# Reading a nanobody interface on an HD domain protein

The nanobody in this tutorial covers a mostly helical surface of an HD domain-containing protein from *Faecalibaculum rodentium*. Leucines from several helical stretches form a hydrophobic patch there, with glutamines and charged residues nearby.

The target sequence is: MHPFLFGPGRHRPYNTDMNQSQYEALEEQILDAFAALSHPVLRREALRHTMRVIDMISLLHTDTPLWDRRTAALLHDTGKYLKNSPQHARTSAILCEQLLPEESGIAEAILHHSEKDRIHSPLAEDLKDADVLARWLDDPNRYQHPRLVTARNRLRAATIDSRSTEKQTD

The starting nanobody is: EVQLVESGGGLVQPGGSLTLSCAASGFTFGDYSLAWYRQAPGKKRELVAFINSEGFIIYMKSVKGRFTISRDNAKNSVYLQMNSLRAEDTAVYYCAAGHEDSVYYYWGQGTLVTVSS

The two are predicted to dock like this:
Amino acid sequence: MHPFLFGPGRHRPYNTDMNQSQYEALEEQILDAFAALSHPVLRREALRHTMRVIDMISLLHTDTPLWDRRTAALLHDTGKYLKNSPQHARTSAILCEQLLPEESGIAEAILHHSEKDRIHSPLAEDLKDADVLARWLDDPNRYQHPRLVTARNRLRAATIDSRSTEKQTD
Amino acid sequence: EVQLVESGGGLVQPGGSLTLSCAASGFTFGDYSLAWYRQAPGKKRELVAFINSEGFIIYMKSVKGRFTISRDNAKNSVYLQMNSLRAEDTAVYYCAAGHEDSVYYYWGQGTLVTVSS
């Protein structure tokens, strides 16, 4: 059982959506912290993976709010990169809750994002799919995961919906 | 029993400075993350500044460059130096502390900062 039991006076309501300004303030400082990591391999991994998950979760066909999704992606691995935690999902969720106590749905998604064989909130499921898609982009010919087929179909639906913009010139 | 007590609030002119202090009792800061939040009338409580046990710091965009969070673990205290204050900084400021292995956050009672001509 995860220790997300909140005592009296610490409970925060759900349903306070992130807005673009709140997200941008966090993005700047989290990405700056990743860019300041002294180990070059870890620094490159933190920036590349986080930005790919942000891109993937933004492109999913879903009803969850955009800025909640991007915030979940931005923060989901902070426990790994900023705290070197072996329980990175938990440590990342605690940081999220401490930064954004009124956005407990985001912390829940981060907490469960590594439990890809279970079902949690819609935001958690979006984050899991985006994380799988980001991993797949790193090695499209070898990466395999049970969620990959469904996750890729969710991108294709979103891509079709936004196709009016260009591009298919072959 | 854990308590957080804020002090240092008051009335100040635009462009002025204030230092908020928050003293903890009932625990030692050690592995705690510390933060300042504020709440203006009719608005939701929002993060102003955050500092973890290792010195990682986050600021709200509108206060970055003007406010400085710091901690003194020997005095079990966290501070917020507020410079170049603006009318929109008027709010009740809350101190918060959370152990880095727990989701529980302890809150102070708040201290009022009013920035007004």

All structures and binding changes here are computed, not measured in the lab. Each mutant is compared with its parent, the best design at that point. Numbering runs sequentially along each chain and follows no antibody scheme. Target residues are always called such, and all others belong to the binder, whose three variable loops are CDR1, CDR2 and CDR3.

## CDR2 and CDR1 against the helices

Would the F50V/S102A mutant be a stronger or a weaker candidate for binding the target? Far weaker, the prediction suggests. In the parent, F50 of CDR2 rests against target L95 and L99, while S102 of CDR3 only grazes target R90, I94 and Q98. The mutant cannot be placed reliably on the target. Valine may be too short to cover the leucines, though the two edits are not tested separately.

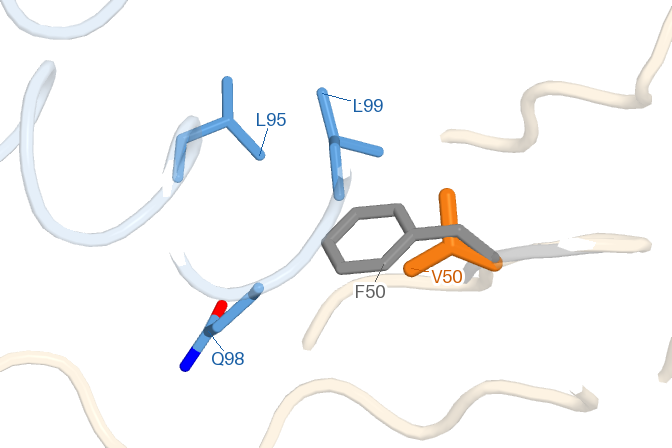
F50V laid onto the parent's pose near target L95, Q98 and L99, with the old side chain gray, the new one orange and target residues blue. Here and below, any dashes link polar atoms that lie close in one sampled model; a bond that most other predictions lack is treated as absent in the text.

How would F50S/F56Y change the binder's engagement with the target? It greatly weakens predicted engagement, and no dependable binding mode emerges. Serine replaces the ring over target L95 and L99 with a small polar group, while tyrosine adds a hydroxyl where F56 meets target A33 and L82. Either could suit these nonpolar surroundings poorly.

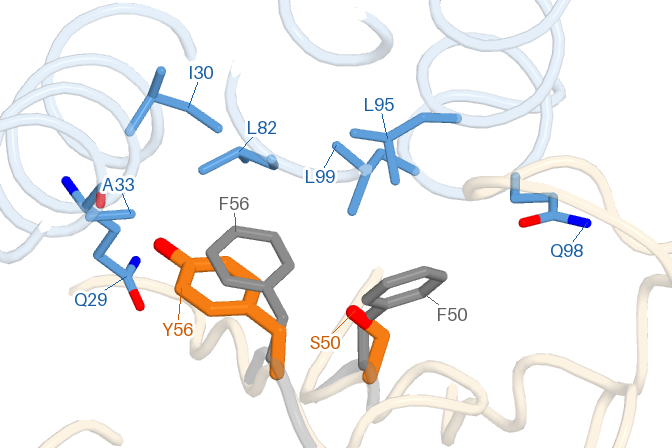
F50S/F56Y laid onto the parent's pose, with target A33, L82, L95 and L99.

In which direction does S33Q push predicted binding? Sharply downward. S33 in CDR1 forms a hydrogen bond with target Q98, and the mutant has no trustworthy pose. Glutamine can also form hydrogen bonds, so the likely trouble is its greater length in a space that fits serine.

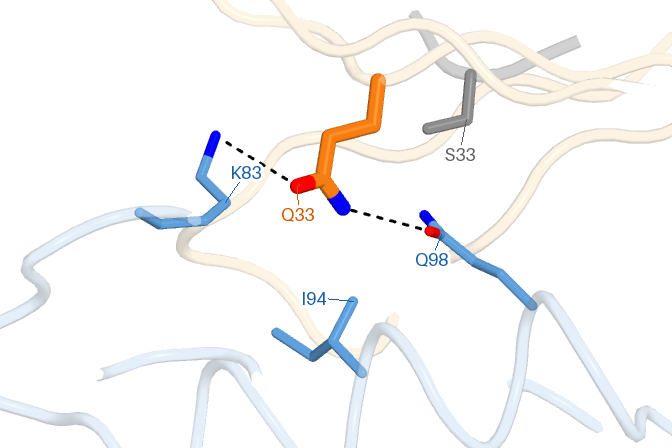
S33Q beside target K83, I94 and Q98.

What is the net effect on binding when the parent is altered to give Y59H? A predicted net loss. Y59 in CDR2 makes a backbone hydrogen bond to target Q29. Histidine has the same backbone atoms, yet the mutant's placement is uncertain, so that contact does not explain the result.

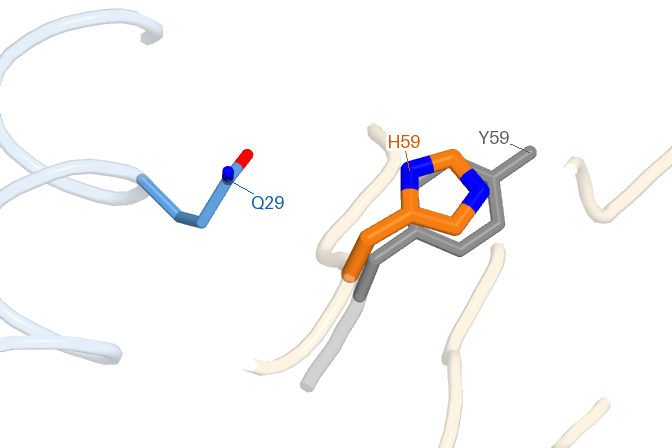
Y59H beside target Q29.

## The loops around the target's glutamines

Suppose someone swaps in G98P/D101Y. Would that be an upgrade for binding? No, it is a large predicted downgrade. These CDR3 residues use their backbones to form hydrogen bonds, G98 with target Q98 and D101 with target R90. The mutant finds no convincing pose. Proline restricts the backbone and lacks an amide hydrogen, which could disturb the loop, but the bulky tyrosine may contribute too.

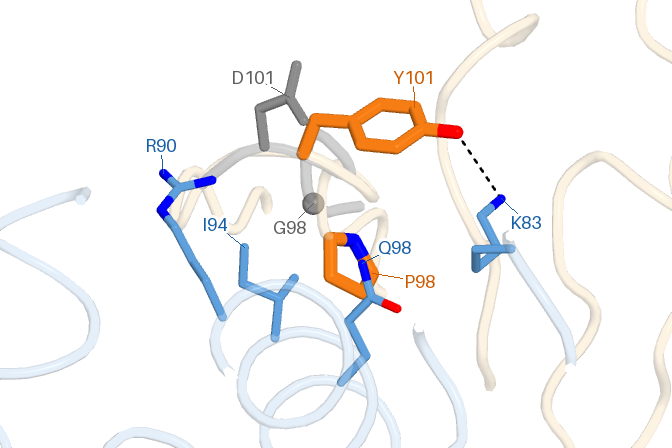
G98P/D101Y with target K83, R90, I94 and Q98.

Would G98H make a stronger or a weaker candidate? Neither; it is predicted to be about equivalent, and the parent stays. Histidine lies against target Q98 in place of glycine's backbone hydrogen bond, while Y105 stops packing against that same glutamine. The changes may roughly cancel, and position 98 evidently has room for at least one sizeable side chain.

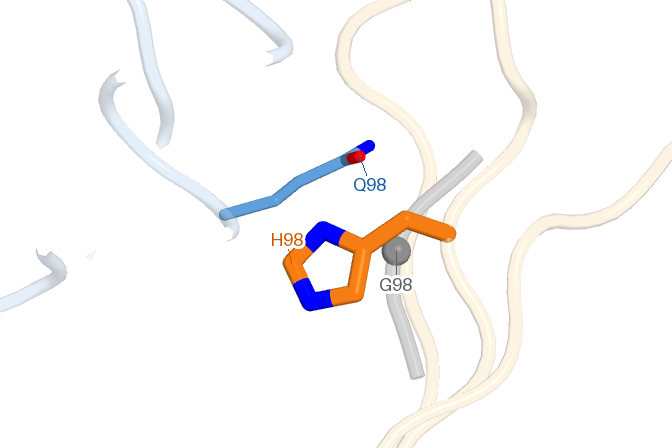
G98H beside target Q98.

How would Y59L change engagement with the target? It weakens modelled engagement and leaves the pose unresolved. Leucine, like histidine, could in principle keep the backbone bond to target Q29. Since both lose ground, the tyrosine side chain may help support this part of the nanobody, although the contacts do not show it.

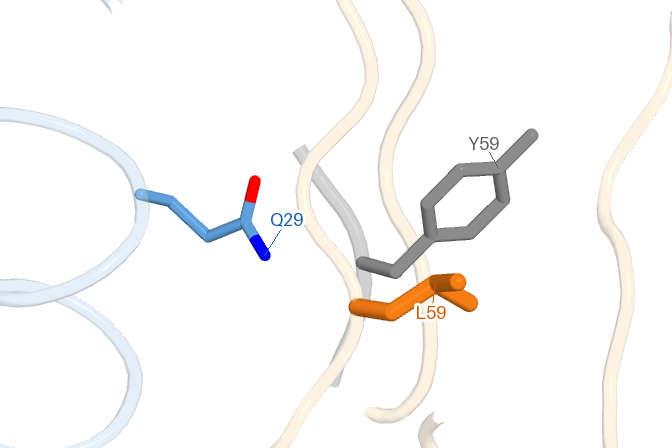
Y59L beside target Q29.

Which way does G98L/D101Q push binding? Far downward, by the prediction. The parent's backbone bonds to target Q98 and R90 are again involved, and there is no reliable mutant complex to inspect. A branched side chain at 98 or the loss of charge at 101 could alter CDR3, and this pair cannot tell us which.

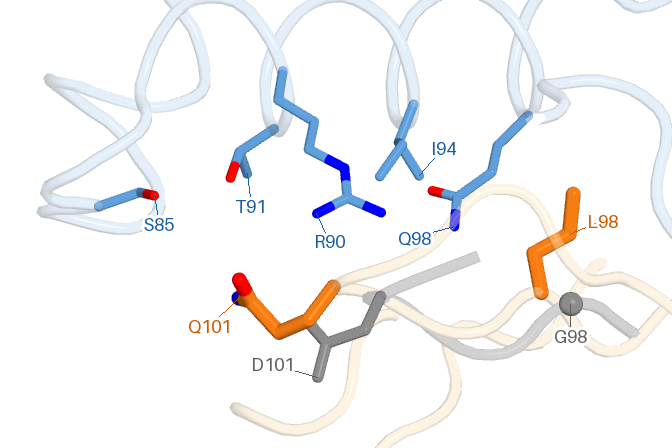
G98L/D101Q with target R90, T91, I94 and Q98.

What is the net effect of I57V/G98E? A large loss in predicted binding, with no credible pose. I57 in CDR2 only brushes target Q29, and valine shortens it by a single carbon. G98E is chemically the bigger change, adding a charged side chain where the backbone bonds to target Q98.

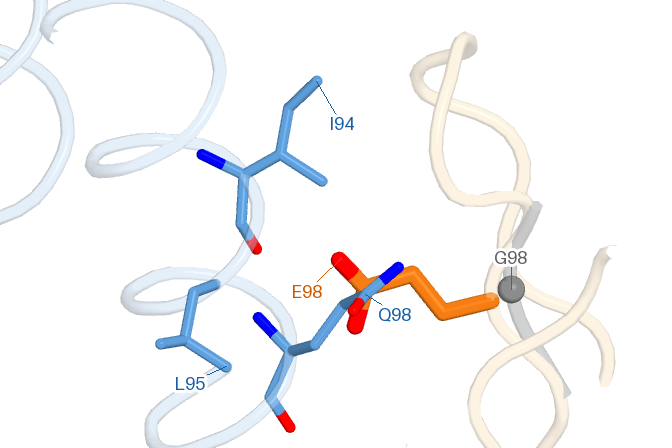
G98E laid onto the parent's pose, with target I94, L95 and Q98.

Suppose G98E comes alone. Is that an upgrade? No, it is a steep predicted downgrade, so this edit is damaging even without I57V. The parent's arrangement at target Q98 gives way to an uncertain placement. Because histidine is tolerated, size alone is a poor explanation, and the cost of confining a negative charge here is more plausible.

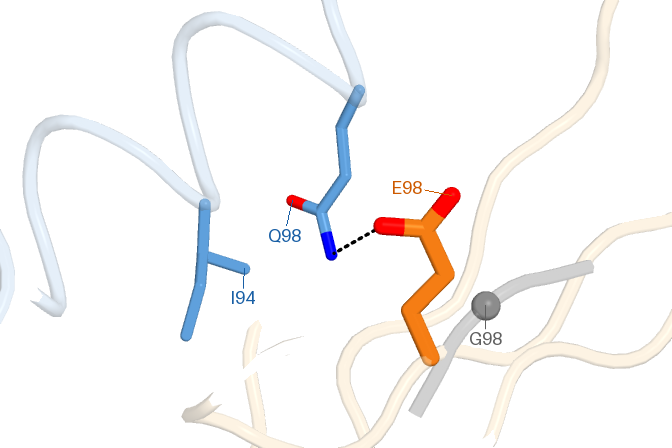
G98E beside target I94 and Q98.

## Further along CDR3

Would Y104F/Y105R be a stronger or a weaker candidate? Stronger, according to the prediction, and it becomes the parent. Before the edits, Y104 lies against target L5 and G7, while Y105 packs against target Q98 and bonds to its backbone. Afterwards F104 takes over the packing at that glutamine, and R105 has no consistent partner.

The effects spread. Framework K61 gains a salt bridge to target E24, S102 gains a backbone bond to target Q98, and G98 loses its own. V103 leaves target F4 and meets target E97. The benefit may therefore come from a resettled loop, and neither edit can be credited alone.

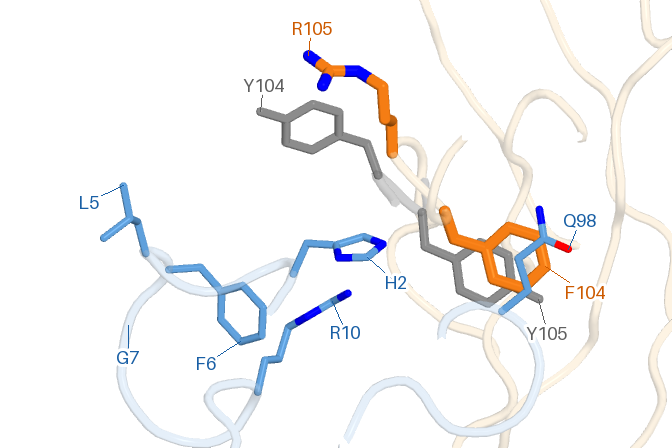
Y104F/Y105R with target L5, F6, G7 and Q98.

How would D101E change this parent's engagement? It weakens predicted engagement. D101 now only skims target R90 and I94, whereas the longer glutamate forms a salt bridge with that arginine. Meanwhile the bridge from K61 to target E24 disappears. An attractive local charge pair may thus come at a cost elsewhere.

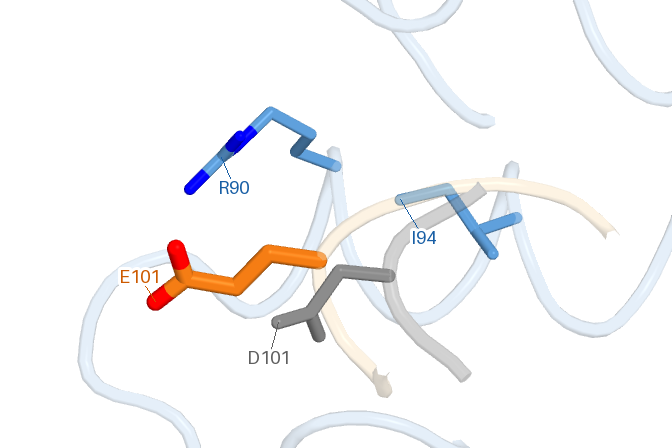
D101E beside target R90 and I94.

## CDR2 and CDR3 along target residues 82 to 95

In which direction does F56L/H99T push predicted binding? Upward, and both edits are carried forward. F56 touches target A33 and L82, whereas L56 sits against target L82 and L95. In CDR3, both histidine and threonine at 99 make only glancing contact with target Q98. Leucine may nest better among the target's leucines, but an effect of threonine on the loop cannot be excluded.

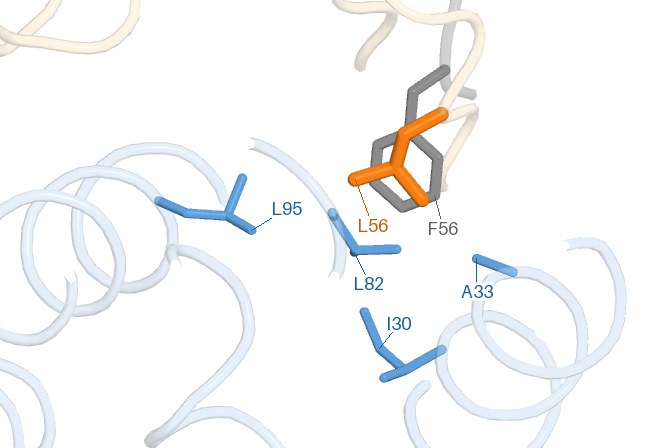
F56L with target I30, A33, L82 and L95.

What is the net effect when the parent takes on E54W? A net gain in predicted binding, making this mutant the next parent. E54 forms a salt bridge with target K83 in the starting design, but by now it hardly reaches target L82 or K83. Tryptophan packs against both, and its broad ring probably suits the leucine and the lysine's hydrocarbon stem. The binder also shifts: S33 regains its bond to target Q98, I58 meets target L26, and E100 loses its packing against target K83.

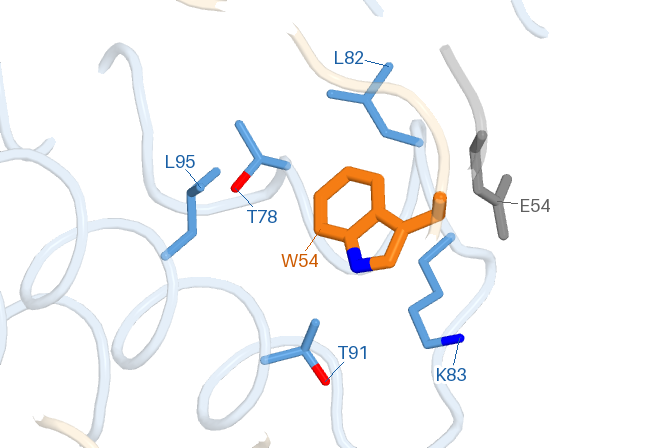
E54W with target T78, L82, K83, T91 and L95.

Suppose D101E is swapped into this parent. Would that be an upgrade? No, the prediction makes it more of a wash, and the edit is not kept. D101 lightly touches target I94, while E101 makes a backbone hydrogen bond to target R90. The same edit is unfavorable in an earlier parent, so its effect appears to depend on the surrounding interface.

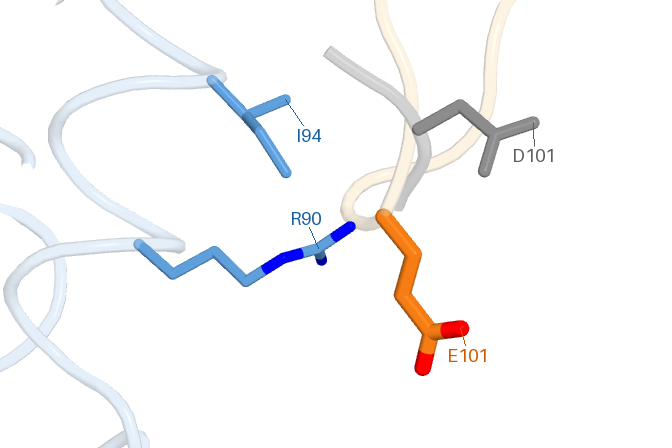
D101E near target R90 and I94, with the parent laid onto the mutant's pose.

## The whole interface

The best design of the series carries E54W/F56L/H99T/Y104F/Y105R. Its predicted binding is far better than that of the start, and its interface is modelled with confidence.

Its sequence is: EVQLVESGGGLVQPGGSLTLSCAASGFTFGDYSLAWYRQAPGKKRELVAFINSWGLIIYMKSVKGRFTISRDNAKNSVYLQMNSLRAEDTAVYYCAAGTEDSVFRYWGQGTLVTVSS

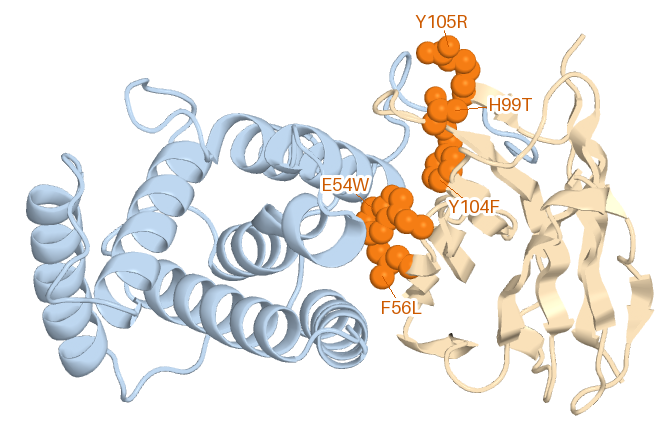
The final complex, with the target pale blue, the binder pale orange and side chains that differ from the start as orange spheres.

The predictions favor a hydrophobic CDR2 face over the target's leucine patch. Aromatic F50 covers target L95, Q98 and L99, and the large ring of W54 covers target L82 and K83. Aliphatic side chains complete the face: L56 meets target I30, L82 and L95, I58 meets target L26, Q29, I30 and L99, and framework L47 also reaches target L99.

Target Q98 is the polar hub. It forms hydrogen bonds with the small S33, with the backbone of T99 and, through its own backbone, with framework Y37, while F104 lies against it. At target Q29, the backbone bond comes from position 59, where tyrosine is favored over histidine or leucine. Framework K44, K61 and K64 add further contacts.

The predictions argue against glutamine at 33 and glutamate at 98. With less certainty, since the edits come in pairs, they also discourage shrinking F50 or placing proline or leucine at 98. Lengthening D101 toward target R90 brings no predicted gain, even when a salt bridge forms. What they favor is well-fitted nonpolar cover of the leucines, with the hydrogen bonds to the two glutamines kept in place.